Engineer: The target is a C-type lectin domain-containing protein from Branchiopoda.

Target sequence: MIRQLLLVVLAVTLVTGRPDKLDAELKAAMEAKAFMEAKAAMEAKAAMETKAAMEAKAAMGKSNDQVSGKGGSDVNDGGRLLSLPEADACAQRPKHWERNGHWYFLSTNVSSYADIKSDWLDARNLCRKHCMDAISIETVEENDMVLDILEKQKLPYIWTSGRLCNFKGCDREDLQPVLINGWFWSGSGVKLAKTNETPAGWGYQPWSATGHFKRAQPDNAEFEINETKESCLGVLNNVYKDGIKWHDIGCYHTKAVICEDSPPLLQYITATNPNIKL

Starting minibinder: MTRSELIEAAQELLEGLEFRNASGFDFDFDDDDFSPKEEISQLAEAAEANGEDKDSLASQLIEFLAIVYGKK

Here is the predicted structure of the unmutated complex.
Amino acid sequence: MIRQLLLVVLAVTLVTGRPDKLDAELKAAMEAKAFMEAKAAMEAKAAMETKAAMEAKAAMGKSNDQVSGKGGSDVNDGGRLLSLPEADACAQRPKHWERNGHWYFLSTNVSSYADIKSDWLDARNLCRKHCMDAISIETVEENDMVLDILEKQKLPYIWTSGRLCNFKGCDREDLQPVLINGWFWSGSGVKLAKTNETPAGWGYQPWSATGHFKRAQPDNAEFEINETKESCLGVLNNVYKDGIKWHDIGCYHTKAVICEDSPPLLQYITATNPNIKL
Amino acid sequence: MTRSELIEAAQELLEGLEFRNASGFDFDFDDDDFSPKEEISQLAEAAEANGEDKDSLASQLIEFLAIVYGKK
Repeated sequence: MIRQLLLVVLAVTLVTGRPDKLDAELKAAMEAKAFMEAKAAMEAKAAMETKAAMEAKAAMGKSNDQVSGKGGSDVNDGGRLLSLPEADACAQRPKHWERNGHWYFLSTNVSSYADIKSDWLDARNLCRKHCMDAISIETVEENDMVLDILEKQKLPYIWTSGRLCNFKGCDREDLQPVLINGWFWSGSGVKLAKTNETPAGWGYQPWSATGHFKRAQPDNAEFEINETKESCLGVLNNVYKDGIKWHDIGCYHTKAVICEDSPPLLQYITATNPNIKL
Repeated sequence: MTRSELIEAAQELLEGLEFRNASGFDFDFDDDDFSPKEEISQLAEAAEANGEDKDSLASQLIEFLAIVYGKK
């Protein structure tokens, strides 16, 4: 833009040949250059702020649904149900990785799921169809596998089964403050370690030290913006320039998912299909 | 109960059982009168009274609950 203005000034000067007009044209060109530089800086700042807001919105999300509440918790997802597995889908489930007797798959590596991004409940149900659930990251070795997958696949984020206890029955004193003590893996039924401490034996903190408000995660940040609770756990790939880290996120945001074998769902399918090979 | 109400009751029980397991609730000791086995049995009776066939969603949810949680 500024170079185009300078070329125009030079062309006008060559045509007119007037020195006083040259000075005025050079001043105008310099003022236009300064204006265009200021505008570009303002646009770059606005683009950075928009990117940060979109990344924070994607990380925070909206978990509250105003549709009539069903179930026994404050987290209502529009009356959708936890689905049951399908015997054939369980037997034919994708098996991309294996650890300690559990199979895993990444939704983007399955052709029928490659372009599907799901909110938290739909991500669980995608996995549950196959006798799996969204991953429960209970060991540092399991987390290291997730970090490697996101890095090598260049995925921006995935869902896990992690959820905040923020429904009826979660007002227990031993869970307070709930952002620290109230996270659990819905898939495995295991409570997370305190979120403000490095998990024992890990050697690093999986929760991000930063986010939209530059605070350690989880921080329920979207609630401060639009009253949407951040009650679901996602893994974000360098969205805040701090590597691959855990964040609390609004459950309505859509992501790919890593699925892990679910013993209860496998038990159900085995009991109702006694000759099945899983 | 309607079929829809029966499905909702089964889902609420499922979600409640997932929460109780994850929160470290002890199903078997010093709890109130809560009994997963009894709650599941009541749903099964309601499904039979409703005439739900074996392949209905309500019957399948109740069977899942019985298999996974019904021994507690």

All structures and binding effects here are inferred by computation rather than observed.

The first variant is E12A+Q60M. Binder E12 has no stable target contact, and Q60 grazes target L84 and Y268. Is it worth pursuing for binding?

Analyst: No, it is predicted to bind far worse, so the starting design remains the parent sequence. No reliable pose emerges, leaving no contacts to explain the loss or single out either change.

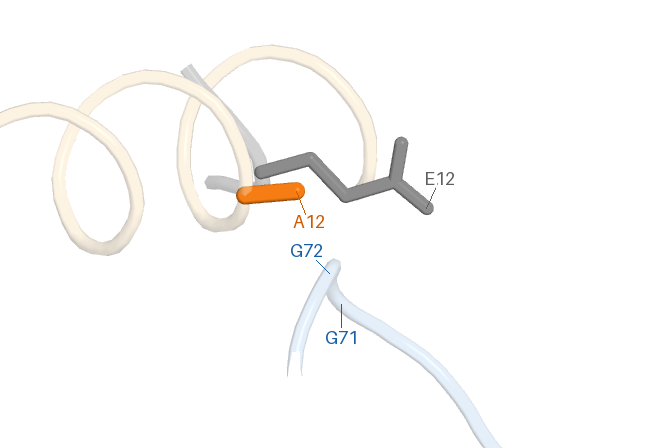
E12A is overlaid on the earlier pose near target G71 and G72, with the old side chain gray, the new one orange and target residues blue. The close-ups each come from a single predicted structure, whose polar contacts are dashed; the text follows the consensus of the predictions, so the two can differ.

Engineer: In the binder's first helix, G16 makes no steady contact and N21 brushes target S188 and G189. Is G16Y+N21K beneficial, detrimental or neutral?

Analyst: Detrimental in the prediction, and it is dropped. Y16 only skims target K168, and K21 skims G189 and P264. These faint contacts don't explain the decline.

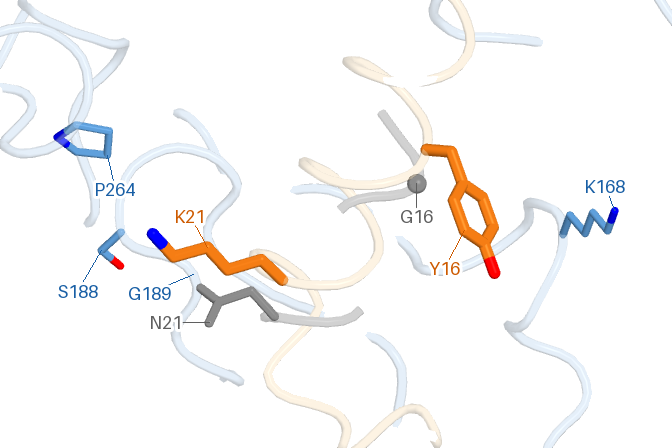
G16Y+N21K is shown with target K168, S188, G189 and P264.

Engineer: Binder S23, at the end of that helix, hydrogen-bonds to target R172. Assess whether S23D damages binding.

Analyst: It doesn't; predicted binding is about the same, and serine stays. D23 makes backbone-to-backbone hydrogen bonds with target G189 and K191, while the backbone of binder F25 picks up R172. These may offset the lost serine bond.

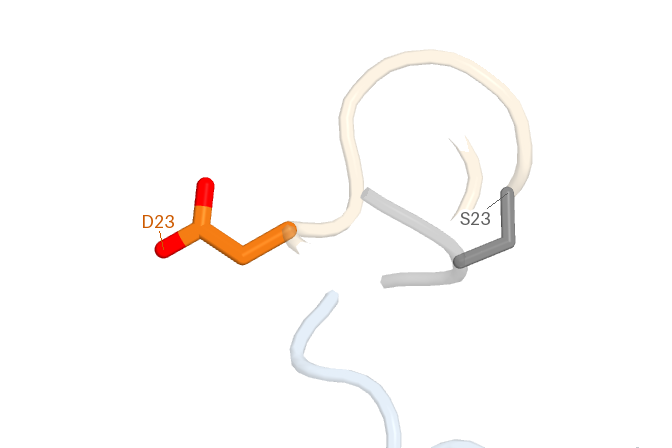
S23D is shown with the old binder laid onto the new pose.

Engineer: Binder Q11 lies against target L81 and hydrogen-bonds to the L82 backbone, while A22 rests on target F184 and G189. How does Q11W+A22G change binding?

Analyst: It sharply erodes predicted binding and is discarded. W11 contacts target L81 and L82 without the hydrogen bond, G22 hardly reaches G189, and binder L14 loses L82. Glycine may also loosen the helix, but either change could be responsible.

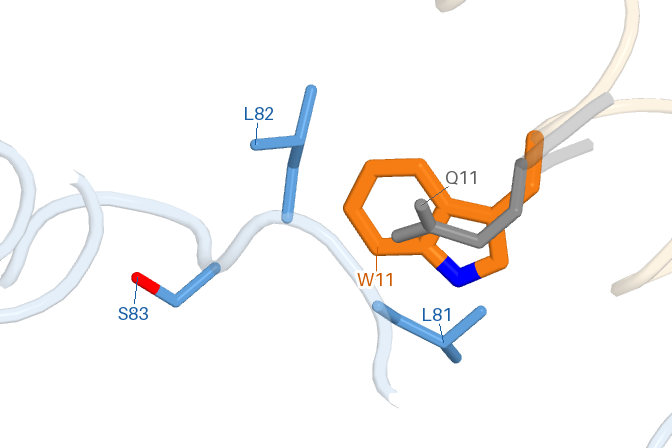
Q11W is shown with target L81, L82 and S83.

Engineer: True or false: Q11V+A22H, at those same contacts with target L81, L82, F184 and G189, would cost some binding.

Analyst: True, the predicted loss is large, and the parent sequence stands. There is no dependable pose to inspect. Valine cannot make glutamine's side-chain hydrogen bond, and histidine may crowd alanine's spot, but both explanations are conjecture.

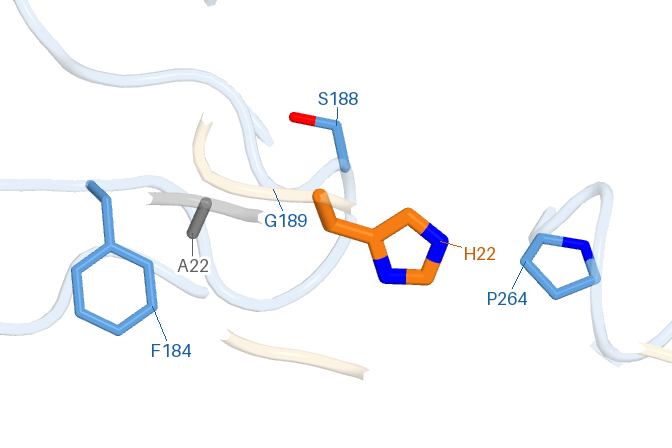
A22H is shown with target F184, S188, G189 and P264.

Engineer: Binder L14 contacts target L82. In the third helix, binder I67 sits against target Q267, Y268 and A271, its backbone hydrogen-bonded to Q267. Does L14I+I67L leave binding intact?

Analyst: No, it impairs modelled binding and isn't kept. I14 scarcely meets target L82. L67 retains the hydrogen bond, Y268 and A271, but stops packing against Q267. Both changes preserve hydrophobicity, so shape probably matters at one or both sites.

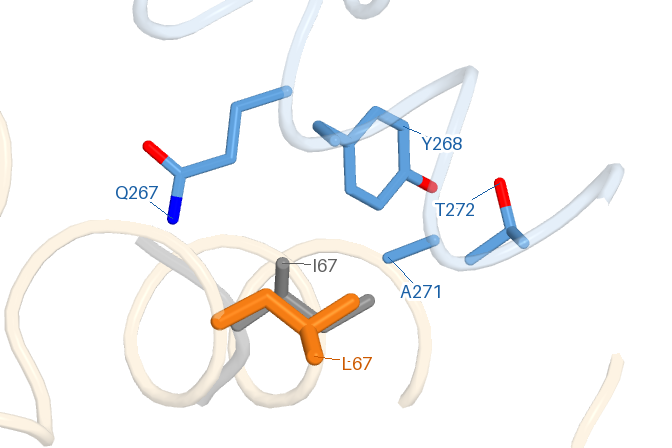
I67L is shown with target Q267, Y268, A271 and T272.

Engineer: Binder N21 brushes target S188 and G189, and L61, in the third helix, leans on target L84. Is N21K+L61Y worth pursuing?

Analyst: Yes, it is predicted to bind better and becomes the parent sequence. The pose shifts, and K21 settles against target G189. Y61 spans L81 and L84 and hydrogen-bonds to the L82 backbone. A ring with a polar tip plausibly suits these leucines and their accessible backbone, though neither change is tested alone.

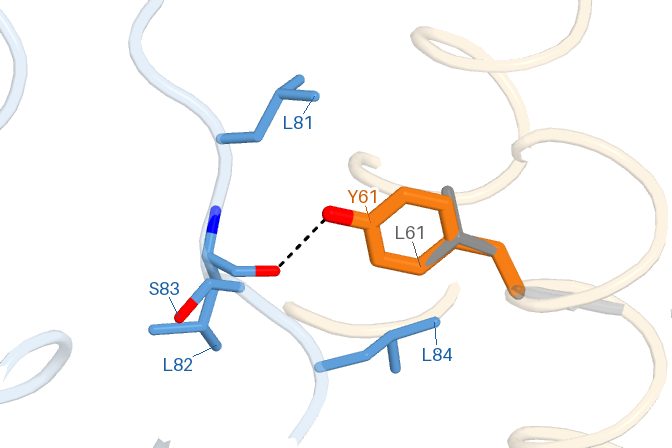
L61Y is shown with target L81 through L84, the old binder laid onto the new pose.

Engineer: Y61H replaces that tyrosine beside target L81, L82 and L84. Choose one label: beneficial, detrimental or neutral.

Analyst: Neutral, as computed, so tyrosine stays. H61 keeps only target L84, while binder E15 gains contact with target F167. Either that compensates, or tyrosine's extra contacts contribute little.

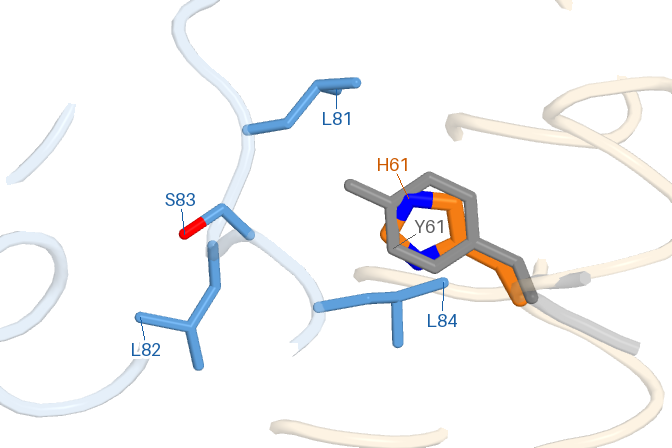
Y61H is shown with target L81 through L84.

Engineer: Binder E5 and L43, in the first and second helices, have no stable target contacts. Assess whether E5D+L43M damages binding.

Analyst: It doesn't; expected binding is stable, and the changes aren't adopted. Binder K21 gains a hydrogen bond to the target's S188 backbone, but neither new residue engages the target, which probably explains the tolerance.

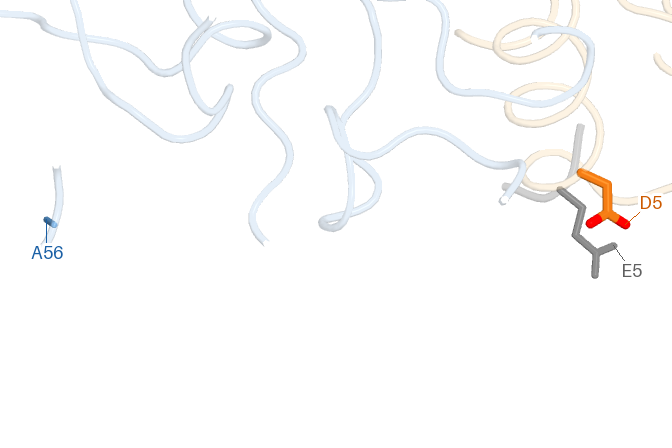
E5D is shown with target A56.

Engineer: Binder S23 still hydrogen-bonds to target R172. Explain briefly how S23Y changes binding.

Analyst: It boosts predicted binding and joins the parent sequence. In a shifted pose, Y23 nestles against target L175, G182, F184 and K191 and hydrogen-bonds to the backbones of G182 and W183. Binder K21 also bonds to the target's S188 backbone. The ring likely fills a partly hydrophobic patch that serine and aspartate cannot cover.

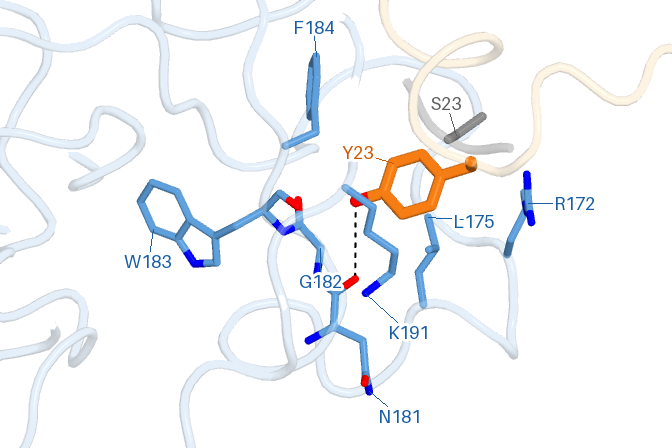
S23Y is shown with target R172, L175, G182, W183, F184 and K191.

Engineer: Binder Y61 engages target L81, L82 and L84, and V68 rests on target P264. True or false: Y61S+V68N would cost some binding.

Analyst: True, much of the predicted binding is lost, and neither is kept. The pose shifts, S61 only grazes target L84, and binder L14 loses L82. N68 keeps target P264 and bonds to its backbone, and binder F64 reaches it too. Serine may be too small to cover L84 as leucine, tyrosine and histidine do, though V68N could share the blame.

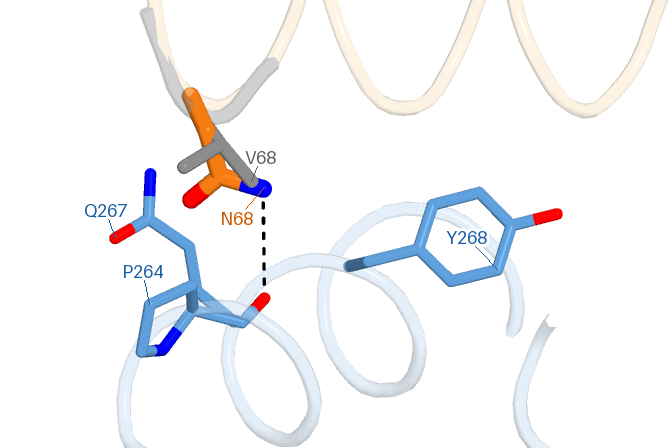
V68N is shown with target P264, Q267 and Y268.

Engineer: Binder G16 has no steady contact, while Y23 occupies the patch around target F184. Does G16Y+Y23W leave binding intact?

Analyst: Yes, and the prediction improves, making this the parent sequence. Y16 lies against target F167. W23 keeps G182, F184 and K191 but gives up L175 and tyrosine's hydrogen bonds. Binder E15 gains target F167 and a salt bridge with R163, and the backbone of binder D28 bonds to target R172.

Broader aromatic packing may explain the gain, but the credit can't be divided. G16Y and N21K fare poorly together on the starting design, so their effects seem to depend on context.

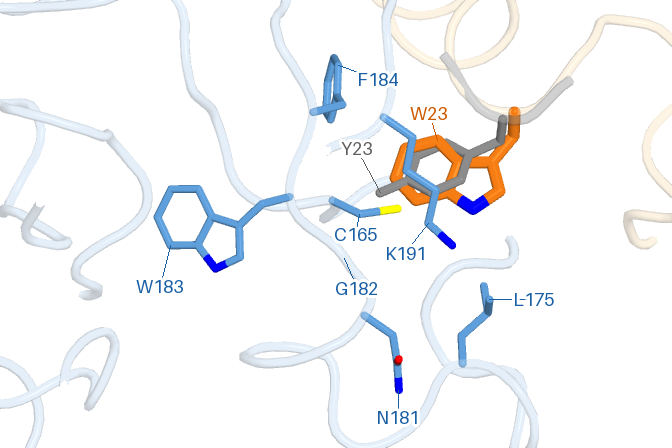
Y23W is shown with target C165, L175, G182, W183, F184 and K191.

Engineer: Binder W23 contacts target G182, F184 and K191, and E63 skims target Y268 and T272. Is W23S+E63F worth pursuing?

Analyst: No, modelled binding is far worse, and it is set aside. S23 returns to target R172, while F63 merely brushes Y268. Binder Y16 loses F167, D28 loses R172, and F19 trades target F184 for G169 and L175. Removing the ring at 23 is a likely cause, given S23Y, although E63F may contribute.

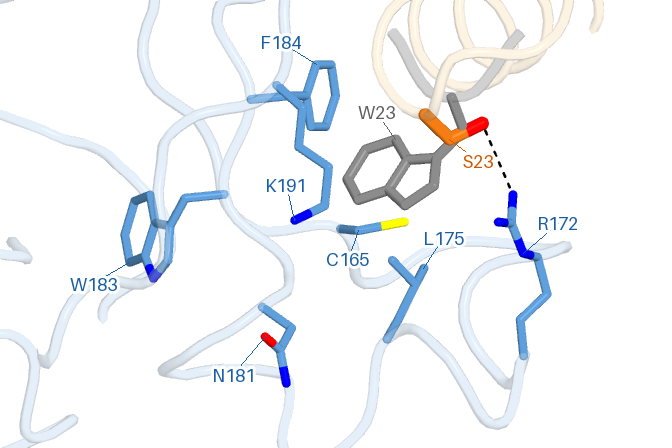
W23S is shown with target R172, L175, W183, F184 and K191.

Engineer: Binder loop residue F27 lies against target R172, and F64, in the third helix, contacts target L84, L265 and Y268. Is F27D+F64V beneficial, detrimental or neutral?

Analyst: Strongly detrimental in the prediction, so both phenylalanines stay. D27 finds no stable contact, despite a charge that might attract arginine, and V64 keeps only target Y268. Binder E15 and Y16 also lose target F167, and D28 loses R172. The smaller side chains probably leave gaps, though their separate costs are unknown.

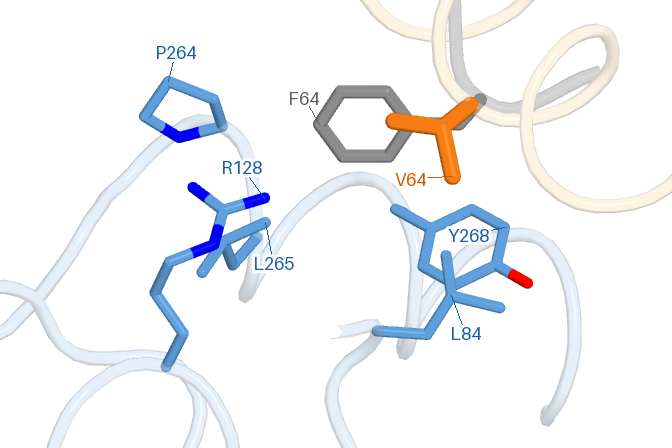
F64V is shown with target L84, R128, P264, L265 and Y268.

Engineer: Binder Q60 lightly touches target L84 and Y268. Assess whether Q60F damages binding.

Analyst: It does; predicted binding suffers greatly, and glutamine stays. F60 contacts target L81 and L82 in a different pose. The ring may compete for leucines that binder Q11 and Y61 otherwise engage. E12A+Q60M also fares badly, which fits a preference for a polar residue here without proving it.

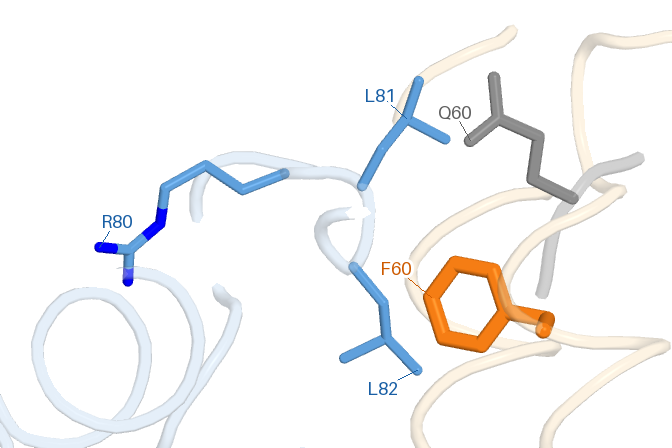
Q60F is shown with target R80, L81 and L82, the old binder laid onto the new pose.

Engineer: Which design is best overall?

Analyst: The one carrying G16Y+N21K+S23W+L61Y. It is predicted to bind far better than the start, with a confidently modelled interface.

Final sequence: MTRSELIEAAQELLEYLEFRKAWGFDFDFDDDDFSPKEEISQLAEAAEANGEDKDSLASQYIEFLAIVYGKK

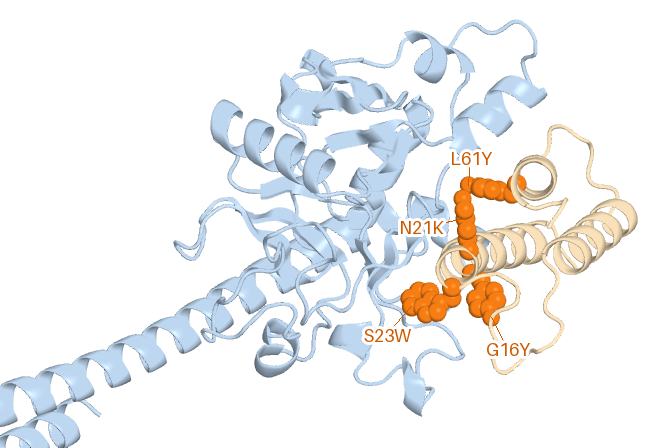
The final complex shows the target in pale blue, the binder in pale orange and the changed side chains as orange spheres.

Engineer: What does this target want from a binder?

Analyst: The predictions favor an aromatic ring at binder position 23, against target G182, F184 and K191. Nearby, the best design places a small alanine at 22, Y16 and F19 against target F167, and F27 against R172. Its acidic E15 pairs with target R163, and E18 with R124 and R128.

They also favor covering target L81, L82 and L84 with binder I7, a hydrogen-bonding Q11, L14 and a ring at 61, where tyrosine and histidine do about equally well. The binder's hydrophobic F64, I67 and V68 extend that surface along the target helix from P264 to A271.

They argue against phenylalanine at binder position 60. Paired changes also caution, less conclusively, against shrinking 23, 27, 61 or 64, replacing Q11 or A22, and altering the branching at 14 or 67.